Engineer: The target is a rhodanese domain-containing protein from jawed vertebrates, possibly just one domain of it: MADCLILNVFCVDSEVSYKQLKTMFPSSSIQLFDVRNPDEFEAGHIPGSTNVPLGELQEALRLSSDQFKQRFGVRAPHKEDSSIVVYCQRGRRSATALDIMWALGFSRARHYAGGYSDWVQREEQ

The starting antibody Fv is: VH: QITLKESGPTLVKPTQTLTLTCTVSGFSLTKYSVHWIRQPPGKALEWLGVIRLKGGTYYNAAFMSRLTITKDNSKNQVVLTMNNMDPVDTATYYCARKSTDTNALDYWGQGTLVTVSS VL: DIQMTQSPSSLSASVGDRVTITCKASQDIYDQLAWYQQKPGKAPKLLIYDNDERFTGVPDRFSGSGYGTDFTFTISSLQPEDIATYFCQQSLSRSLTFGQGTKLEIK

Modelled complex:
Amino acid sequence: MADCLILNVFCVDSEVSYKQLKTMFPSSSIQLFDVRNPDEFEAGHIPGSTNVPLGELQEALRLSSDQFKQRFGVRAPHKEDSSIVVYCQRGRRSATALDIMWALGFSRARHYAGGYSDWVQREEQ
Amino acid sequence: QITLKESGPTLVKPTQTLTLTCTVSGFSLTKYSVHWIRQPPGKALEWLGVIRLKGGTYYNAAFMSRLTITKDNSKNQVVLTMNNMDPVDTATYYCARKSTDTNALDYWGQGTLVTVSS
Amino acid sequence: DIQMTQSPSSLSASVGDRVTITCKASQDIYDQLAWYQQKPGKAPKLLIYDNDERFTGVPDRFSGSGYGTDFTFTISSLQPEDIATYFCQQSLSRSLTFGQGTKLEIK
Repeated sequence: MADCLILNVFCVDSEVSYKQLKTMFPSSSIQLFDVRNPDEFEAGHIPGSTNVPLGELQEALRLSSDQFKQRFGVRAPHKEDSSIVVYCQRGRRSATALDIMWALGFSRARHYAGGYSDWVQREEQ
Repeated sequence: QITLKESGPTLVKPTQTLTLTCTVSGFSLTKYSVHWIRQPPGKALEWLGVIRLKGGTYYNAAFMSRLTITKDNSKNQVVLTMNNMDPVDTATYYCARKSTDTNALDYWGQGTLVTVSS
Repeated sequence: DIQMTQSPSSLSASVGDRVTITCKASQDIYDQLAWYQQKPGKAPKLLIYDNDERFTGVPDRFSGSGYGTDFTFTISSLQPEDIATYFCQQSLSRSLTFGQGTKLEIK
């Protein structure tokens, strides 16, 4: 059944746990975006992630595929992709990123709500 | 404890170049970005620019033609250079650290007043 | 650049009063807003980040609320030591911008 509050909103499983994220890495098709600012990304990030800061996300997603690849060094996400995961430090900016992505038609995008804070903690155990 | 301290001249003549040094303690410049902000007397704070962990810089468009920020990680120093000073540049100049946990300027220096006059 | 507009520019209140300051962004900044306290002659201190999270050591009488373009900073019960200028700052853009400040005085 639905994992969210019922407020006349379509309920989808929008979160990826640390464990689920780890199982997705064997797939070469995962698209992992860090929506933190560049200084945060430089200080440490999840391996294989690409930095697309929240304040640039909407413009970035409207680029052509070639422009996106030139700017970020990875292929642009497609609206039907099921492998899109966004994260930030603690889940707040990535929840906003999901709202932006869903409004732009990336309906299967999810976020790692625990964020980089949880990643670091879990990787140290 | 975490500290930042601005030092440099307090009086500069018009057209001269201002050089301010921010000396940090209690954290590493390889782990945190440092921002420069100024506050003209009685006016709002103005962000000038940032130097990030790996040395990349980004400047306020209004100042970028005459502003340079550099650092020396081993000396714990961040240096602001601003060319062609004008009396309107009279302000208190601050350096501040940006926290990755808060994404905000969590520690600021005490500030140094720089007066630009003949 | 994202412009930040605060109101009021100044206010006077009595100890124990509820104080409210507003901040308006020129475009949607979601919840990417910080509030600072600056006492006379001193550097700013961070109070609130991400719109509604208190920084370490900040008393719980200080709070923030809002989303998008309209934000509110509240002191639930004003104390004598709260005499200061308060200002907001958007943290969405790499080019940081600040509100002009609100000077708070005690009657």

Where do they meet?

Analyst: All structures and binding effects here are computed rather than measured. H: and L: mark the antibody's heavy and light chains, target residues have no prefix, and numbering is sequential along each chain.

The heavy chain mainly faces the stretch from N37 to A43, which includes the acidic helix residues D39, E40 and E42. The light chain covers a largely nonpolar patch at L54, T96 and I100 and sets acidic side chains around R92. Both chains touch R93.

Engineer: The first swap is H:K98T, in CDR-H3. The lysine lies against D39 and forms a salt bridge with it. Which way does binding move?

Analyst: Predicted binding deteriorates sharply, so the start remains the current lead. Threonine makes no lasting target contact. H:R52 shifts its salt bridge from E42 to D39, and H:T100 leaves E40. Lysine's reach and positive charge probably suit D39 in a way a short, neutral residue cannot.

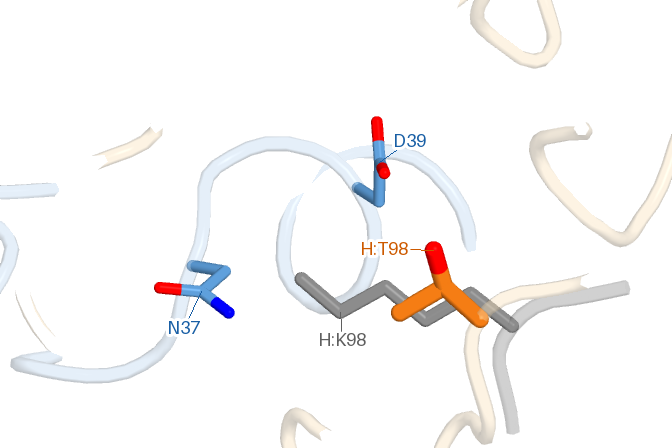
H:K98T beside N37 and D39, with the old side chain gray, the new one orange and target residues blue. Each close-up shows one of several predicted models, with close polar atoms joined by dashes; the description keeps to bonds found in a majority of the models.

Engineer: In CDR-L3, L:R94 rests on P38 and pairs with E56. Does L:R94E outperform the current lead?

Analyst: It does in the predictions, and becomes the current lead. Glutamate touches P38 and D39, despite sharing D39's charge. H:K54 gains a backbone hydrogen bond to E42, while the H:R52 bridge to E42 and the H:N103 hydrogen bond to N37 disappear. Charge pairing doesn't explain the gain; perhaps removing the bulky arginine lets the loops settle better.

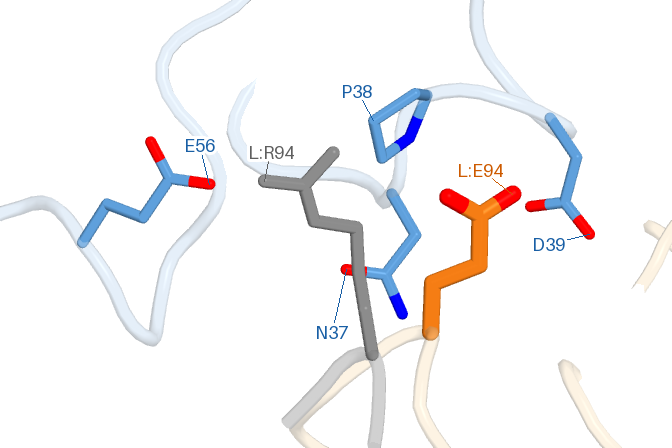
L:R94E with N37, P38, D39 and E56.

Engineer: One variant combines H:T100G with L:E94R. The threonine sits against E40, and the glutamate against P38 and D39. Is binding preserved, improved or reduced?

Analyst: Greatly reduced, by prediction, so neither swap is kept. Glycine only grazes Q89 and R93, and arginine touches P38. H:R52 regains its bridge to E42, but H:K98 loses its bridge to D39, H:K54 its bond to E42, and H:N103 its contact with E40. Restoring arginine probably costs something, and glycine may loosen CDR-H3, but their shares can't be separated.

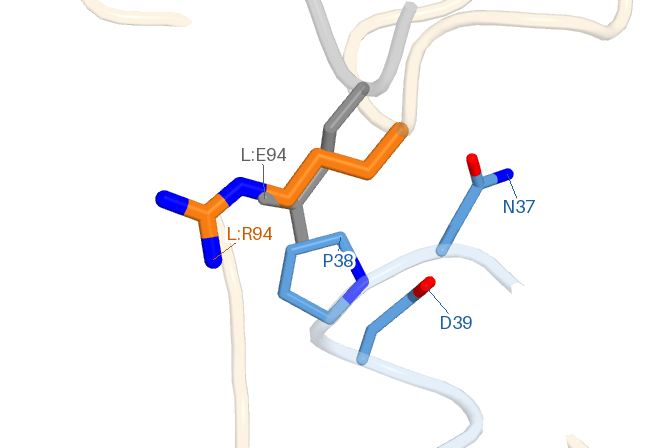
L:E94R with N37, P38 and D39.

Engineer: What is your verdict on H:G56S in CDR-H2 together with H:L105F in CDR-H3? Neither old residue keeps contact with the target.

Analyst: A predicted help, and both join the current lead. Serine hydrogen-bonds to E42, phenylalanine makes no lasting target contact, and H:S33 loses a hydrogen bond to D39. A hydroxyl meeting a carboxylate is a plausible reason, though an indirect effect of the phenylalanine is also possible.

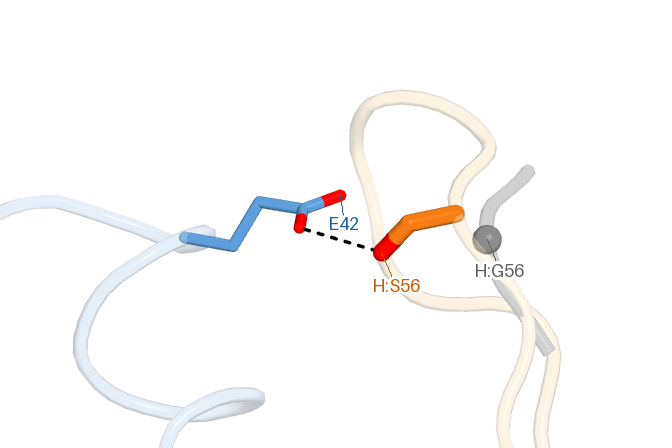
H:G56S beside E42.

Engineer: H:L53, in CDR-H2, leans on A43. In which direction does H:L53T take binding?

Analyst: Modelled binding improves, making this the current lead. Threonine still touches A43 and adds hydrogen bonds to the backbone of E42 and A43. H:S56 gains a backbone bond to E42 and H:S33 recovers its bond to D39, though L:L92 loses a backbone bond to N37. A small polar residue seems to suit this exposed target backbone, to which leucine's side chain cannot hydrogen-bond.

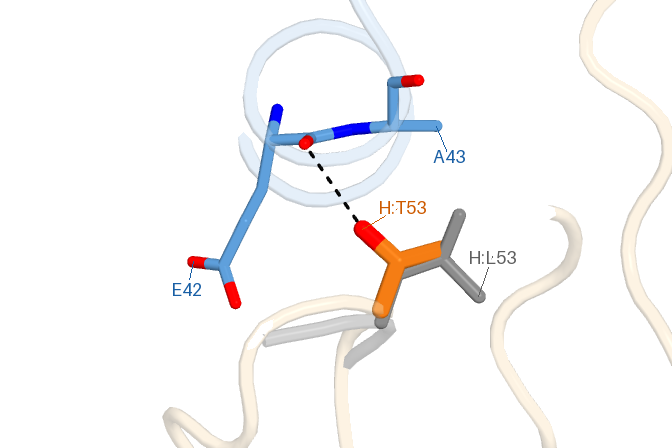
H:L53T with E42 and A43.

Engineer: H:T100S removes a methyl group from the threonine resting on E40. Does that beat the current lead?

Analyst: No, predicted performance is on par, and threonine stays. Serine touches and hydrogen-bonds to both E40 and Q89. H:D101 also bonds to Q89 and H:S33 settles against D39, while H:N103 leaves E40. The new hydrogen bonds may do little more than replace bonds to water.

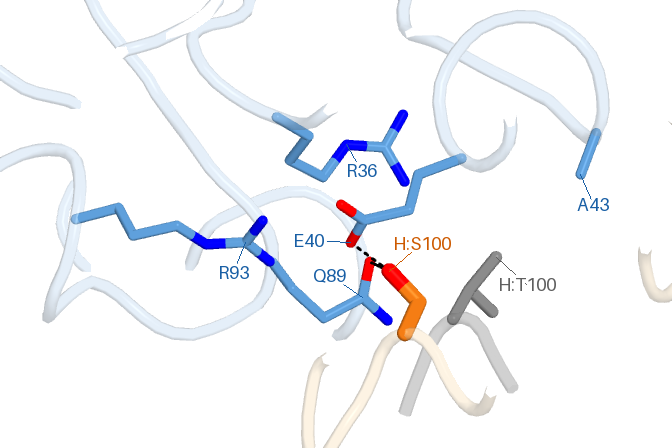
H:T100S among R36, E40, A43, Q89 and R93.

Engineer: Suppose H:T100S, at that E40 contact, comes with L:S91T, where serine makes a backbone hydrogen bond to N37. What happens to binding?

Analyst: It is predicted to be preserved, and neither swap is carried forward. H:S100 again bonds to E40 and Q89, with the same shifts nearby, and L:T91 keeps the bond to N37. The pair appears to offer nothing beyond the heavy-chain swap alone.

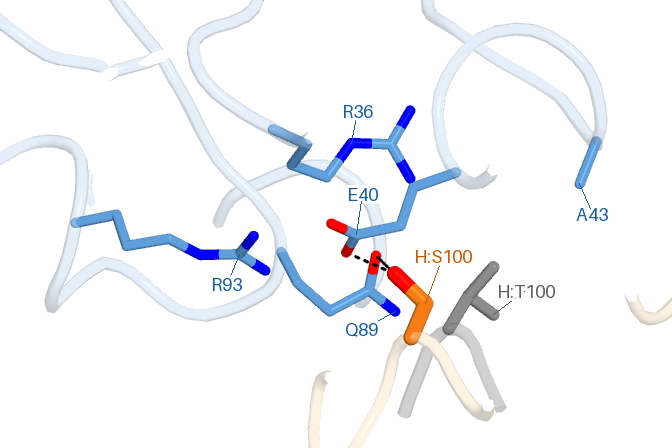
H:T100S in the paired variant, with R36, E40, A43, Q89 and R93.

Engineer: L:D52, in CDR-L2, forms a salt bridge with R92. Is L:D52T a help, a hindrance or neither?

Analyst: Neither, really, as computed, so aspartate stays. Threonine only brushes R92. L:D31 and L:E53 still pair with that arginine, which probably makes this bridge dispensable.

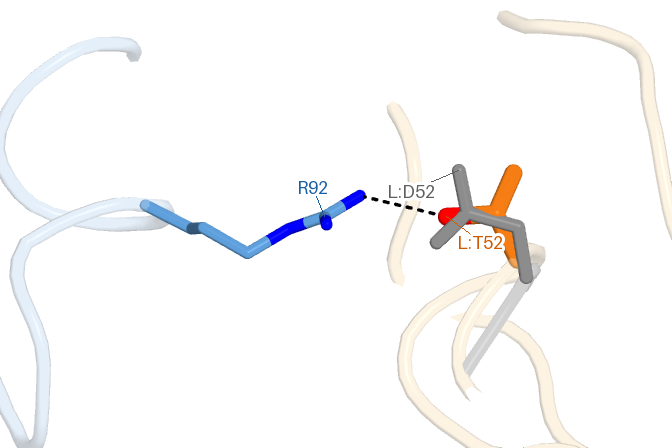
L:D52T beside R92.

Engineer: In the current lead, L:E94 touches P38 and hydrogen-bonds to the backbone of D39, close to its negative charge. Does L:E94S shift binding either way?

Analyst: No clear shift is predicted, and glutamate stays. Serine just skims P38. Since it does about as well, the earlier gain likely came from removing arginine. Glutamate's hydrogen bond and its charge repulsion may roughly cancel.

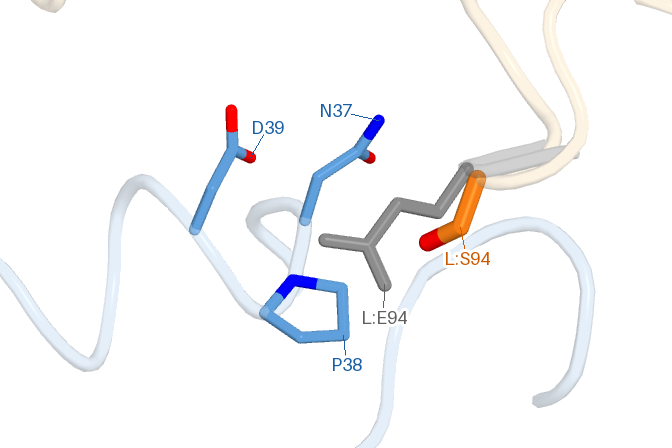
L:E94S with N37, P38 and D39.

Engineer: L:Y30, in CDR-L1, lies across L54, T96 and I100. Does L:Y30I outperform the current lead?

Analyst: No, it is predicted to underperform by a wide margin, so tyrosine stays. Isoleucine keeps L54 and T96 but misses I100. Farther away, H:G55 and H:S56 lose their backbone bonds to E42 and H:N103 leaves R93, although H:R52 pairs with E42. The broad ring probably spans the patch better and may steady the whole Fv's position.

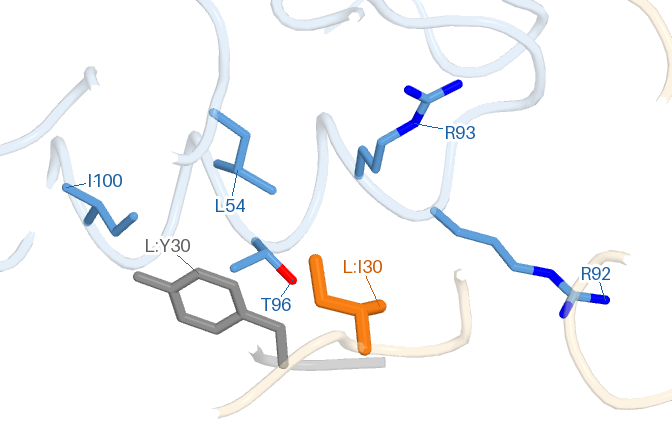
L:Y30I with L54, R92, R93, T96 and I100.

Engineer: Take L:S91T alone, at the serine with the backbone bond to N37. Is binding improved, reduced or preserved?

Analyst: Preserved in the model, leaving the current lead unchanged. The bond survives, presumably because it depends little on the side chain. H:K98 loses its close packing with D39, and H:T100 with E40, at no evident cost.

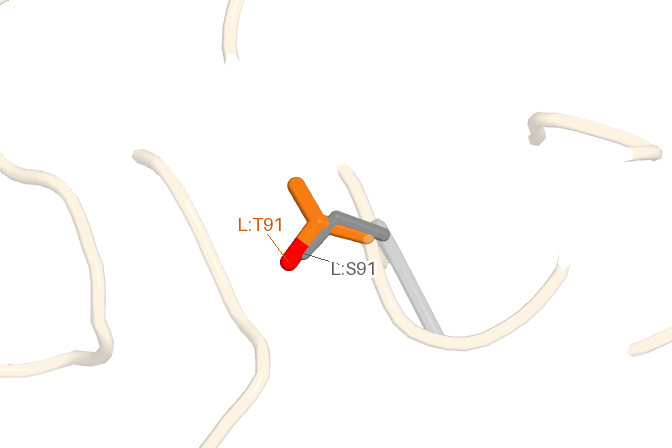
Close-up of L:S91T, with no target residue drawn.

Engineer: L:D52Y puts an aromatic ring in place of the aspartate paired with R92. Help or hindrance?

Analyst: Neither, the predictions say, and it isn't adopted. Tyrosine makes only glancing contact with R92. As with threonine, the neighbouring acids seem to suffice.

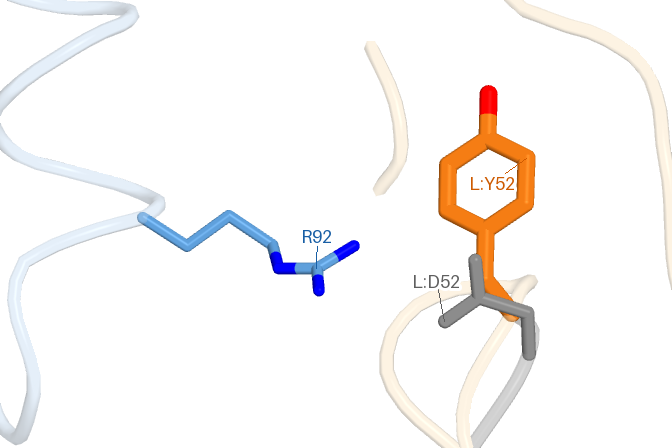
L:D52Y beside R92.

Engineer: H:T100H brings a larger side chain to the position against E40. Which way does binding go?

Analyst: Computed binding stays about level, so threonine remains. Histidine lightly touches E40, A43 and Q89, and H:K98 loses its packing against D39 but not its salt bridge. This position appears to tolerate quite different polar side chains.

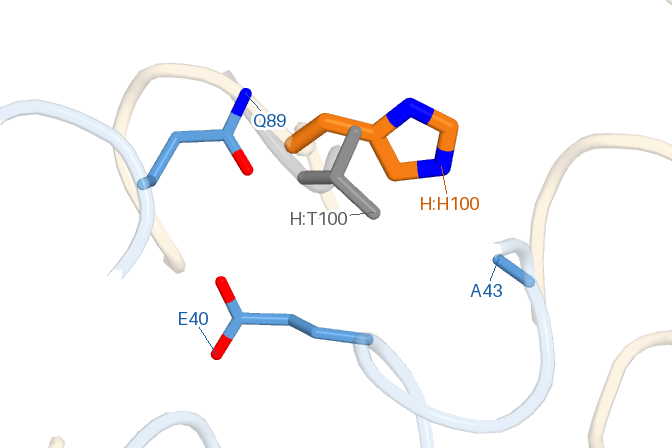
H:T100H with E40, A43 and Q89.

Engineer: H:T53 touches A43 and bonds to the backbone of E42 and A43. Does H:T53R do better than the current lead?

Analyst: No, its predicted binding is weaker, and threonine is kept. Arginine lies against both residues but bonds only to E42's backbone. H:G55 and H:S56 lose their backbone bonds to E42, and H:T100 leaves E40. Like leucine, arginine may be too bulky for the loop to sit closely, even with a charge that complements this acidic stretch.

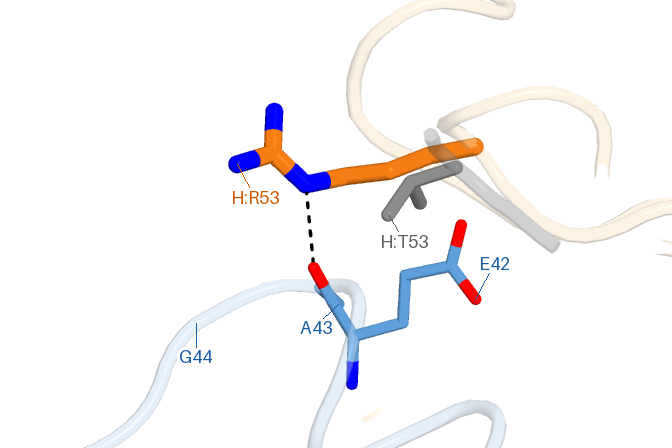
H:T53R with E42, A43 and G44.

Engineer: Which design comes out best overall?

Analyst: The one carrying L:R94E, H:G56S, H:L105F and H:L53T. It is predicted to bind far better than the start, and its interface is modelled with confidence. Its sequence is: VH: QITLKESGPTLVKPTQTLTLTCTVSGFSLTKYSVHWIRQPPGKALEWLGVIRTKGSTYYNAAFMSRLTITKDNSKNQVVLTMNNMDPVDTATYYCARKSTDTNAFDYWGQGTLVTVSS VL: DIQMTQSPSSLSASVGDRVTITCKASQDIYDQLAWYQQKPGKAPKLLIYDNDERFTGVPDRFSGSGYGTDFTFTISSLQPEDIATYFCQQSLSESLTFGQGTKLEIK

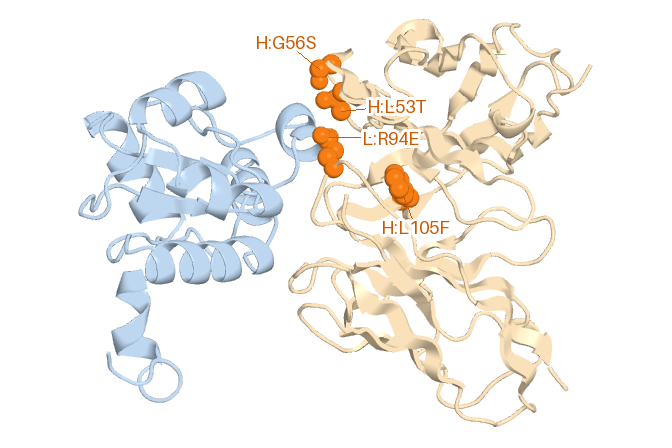
The whole final complex, with the target pale blue, the binder pale orange and side chains that differ from the start as orange spheres.

Engineer: So what does this target want from a binder?

Analyst: The predictions favor two anchors: a long, positive side chain at H:98, where lysine pairs with D39, and a broad aromatic at L:30, where tyrosine covers L54, T96 and I100. They also favor a CDR-H2 that hydrogen-bonds closely around E42 and A43, with a small, polar threonine at H:53. Serine at H:56 fits that picture, though its benefit is predicted only alongside phenylalanine at H:105.

There is more freedom elsewhere. L:94 accepts glutamate or serine, L:91 serine or threonine, and H:100 threonine, serine or histidine. L:52 can give up its charge while L:D31 and L:E53 hold R92. Extra hydrogen bonds at H:100 bring no predicted gain, and glycine there remains suspect without a variant of its own.

The predictions argue against threonine at H:98, isoleucine at L:30, bulky leucine or arginine at H:53, and arginine at L:94, even though the acidic residues nearby make arginine look like a natural choice.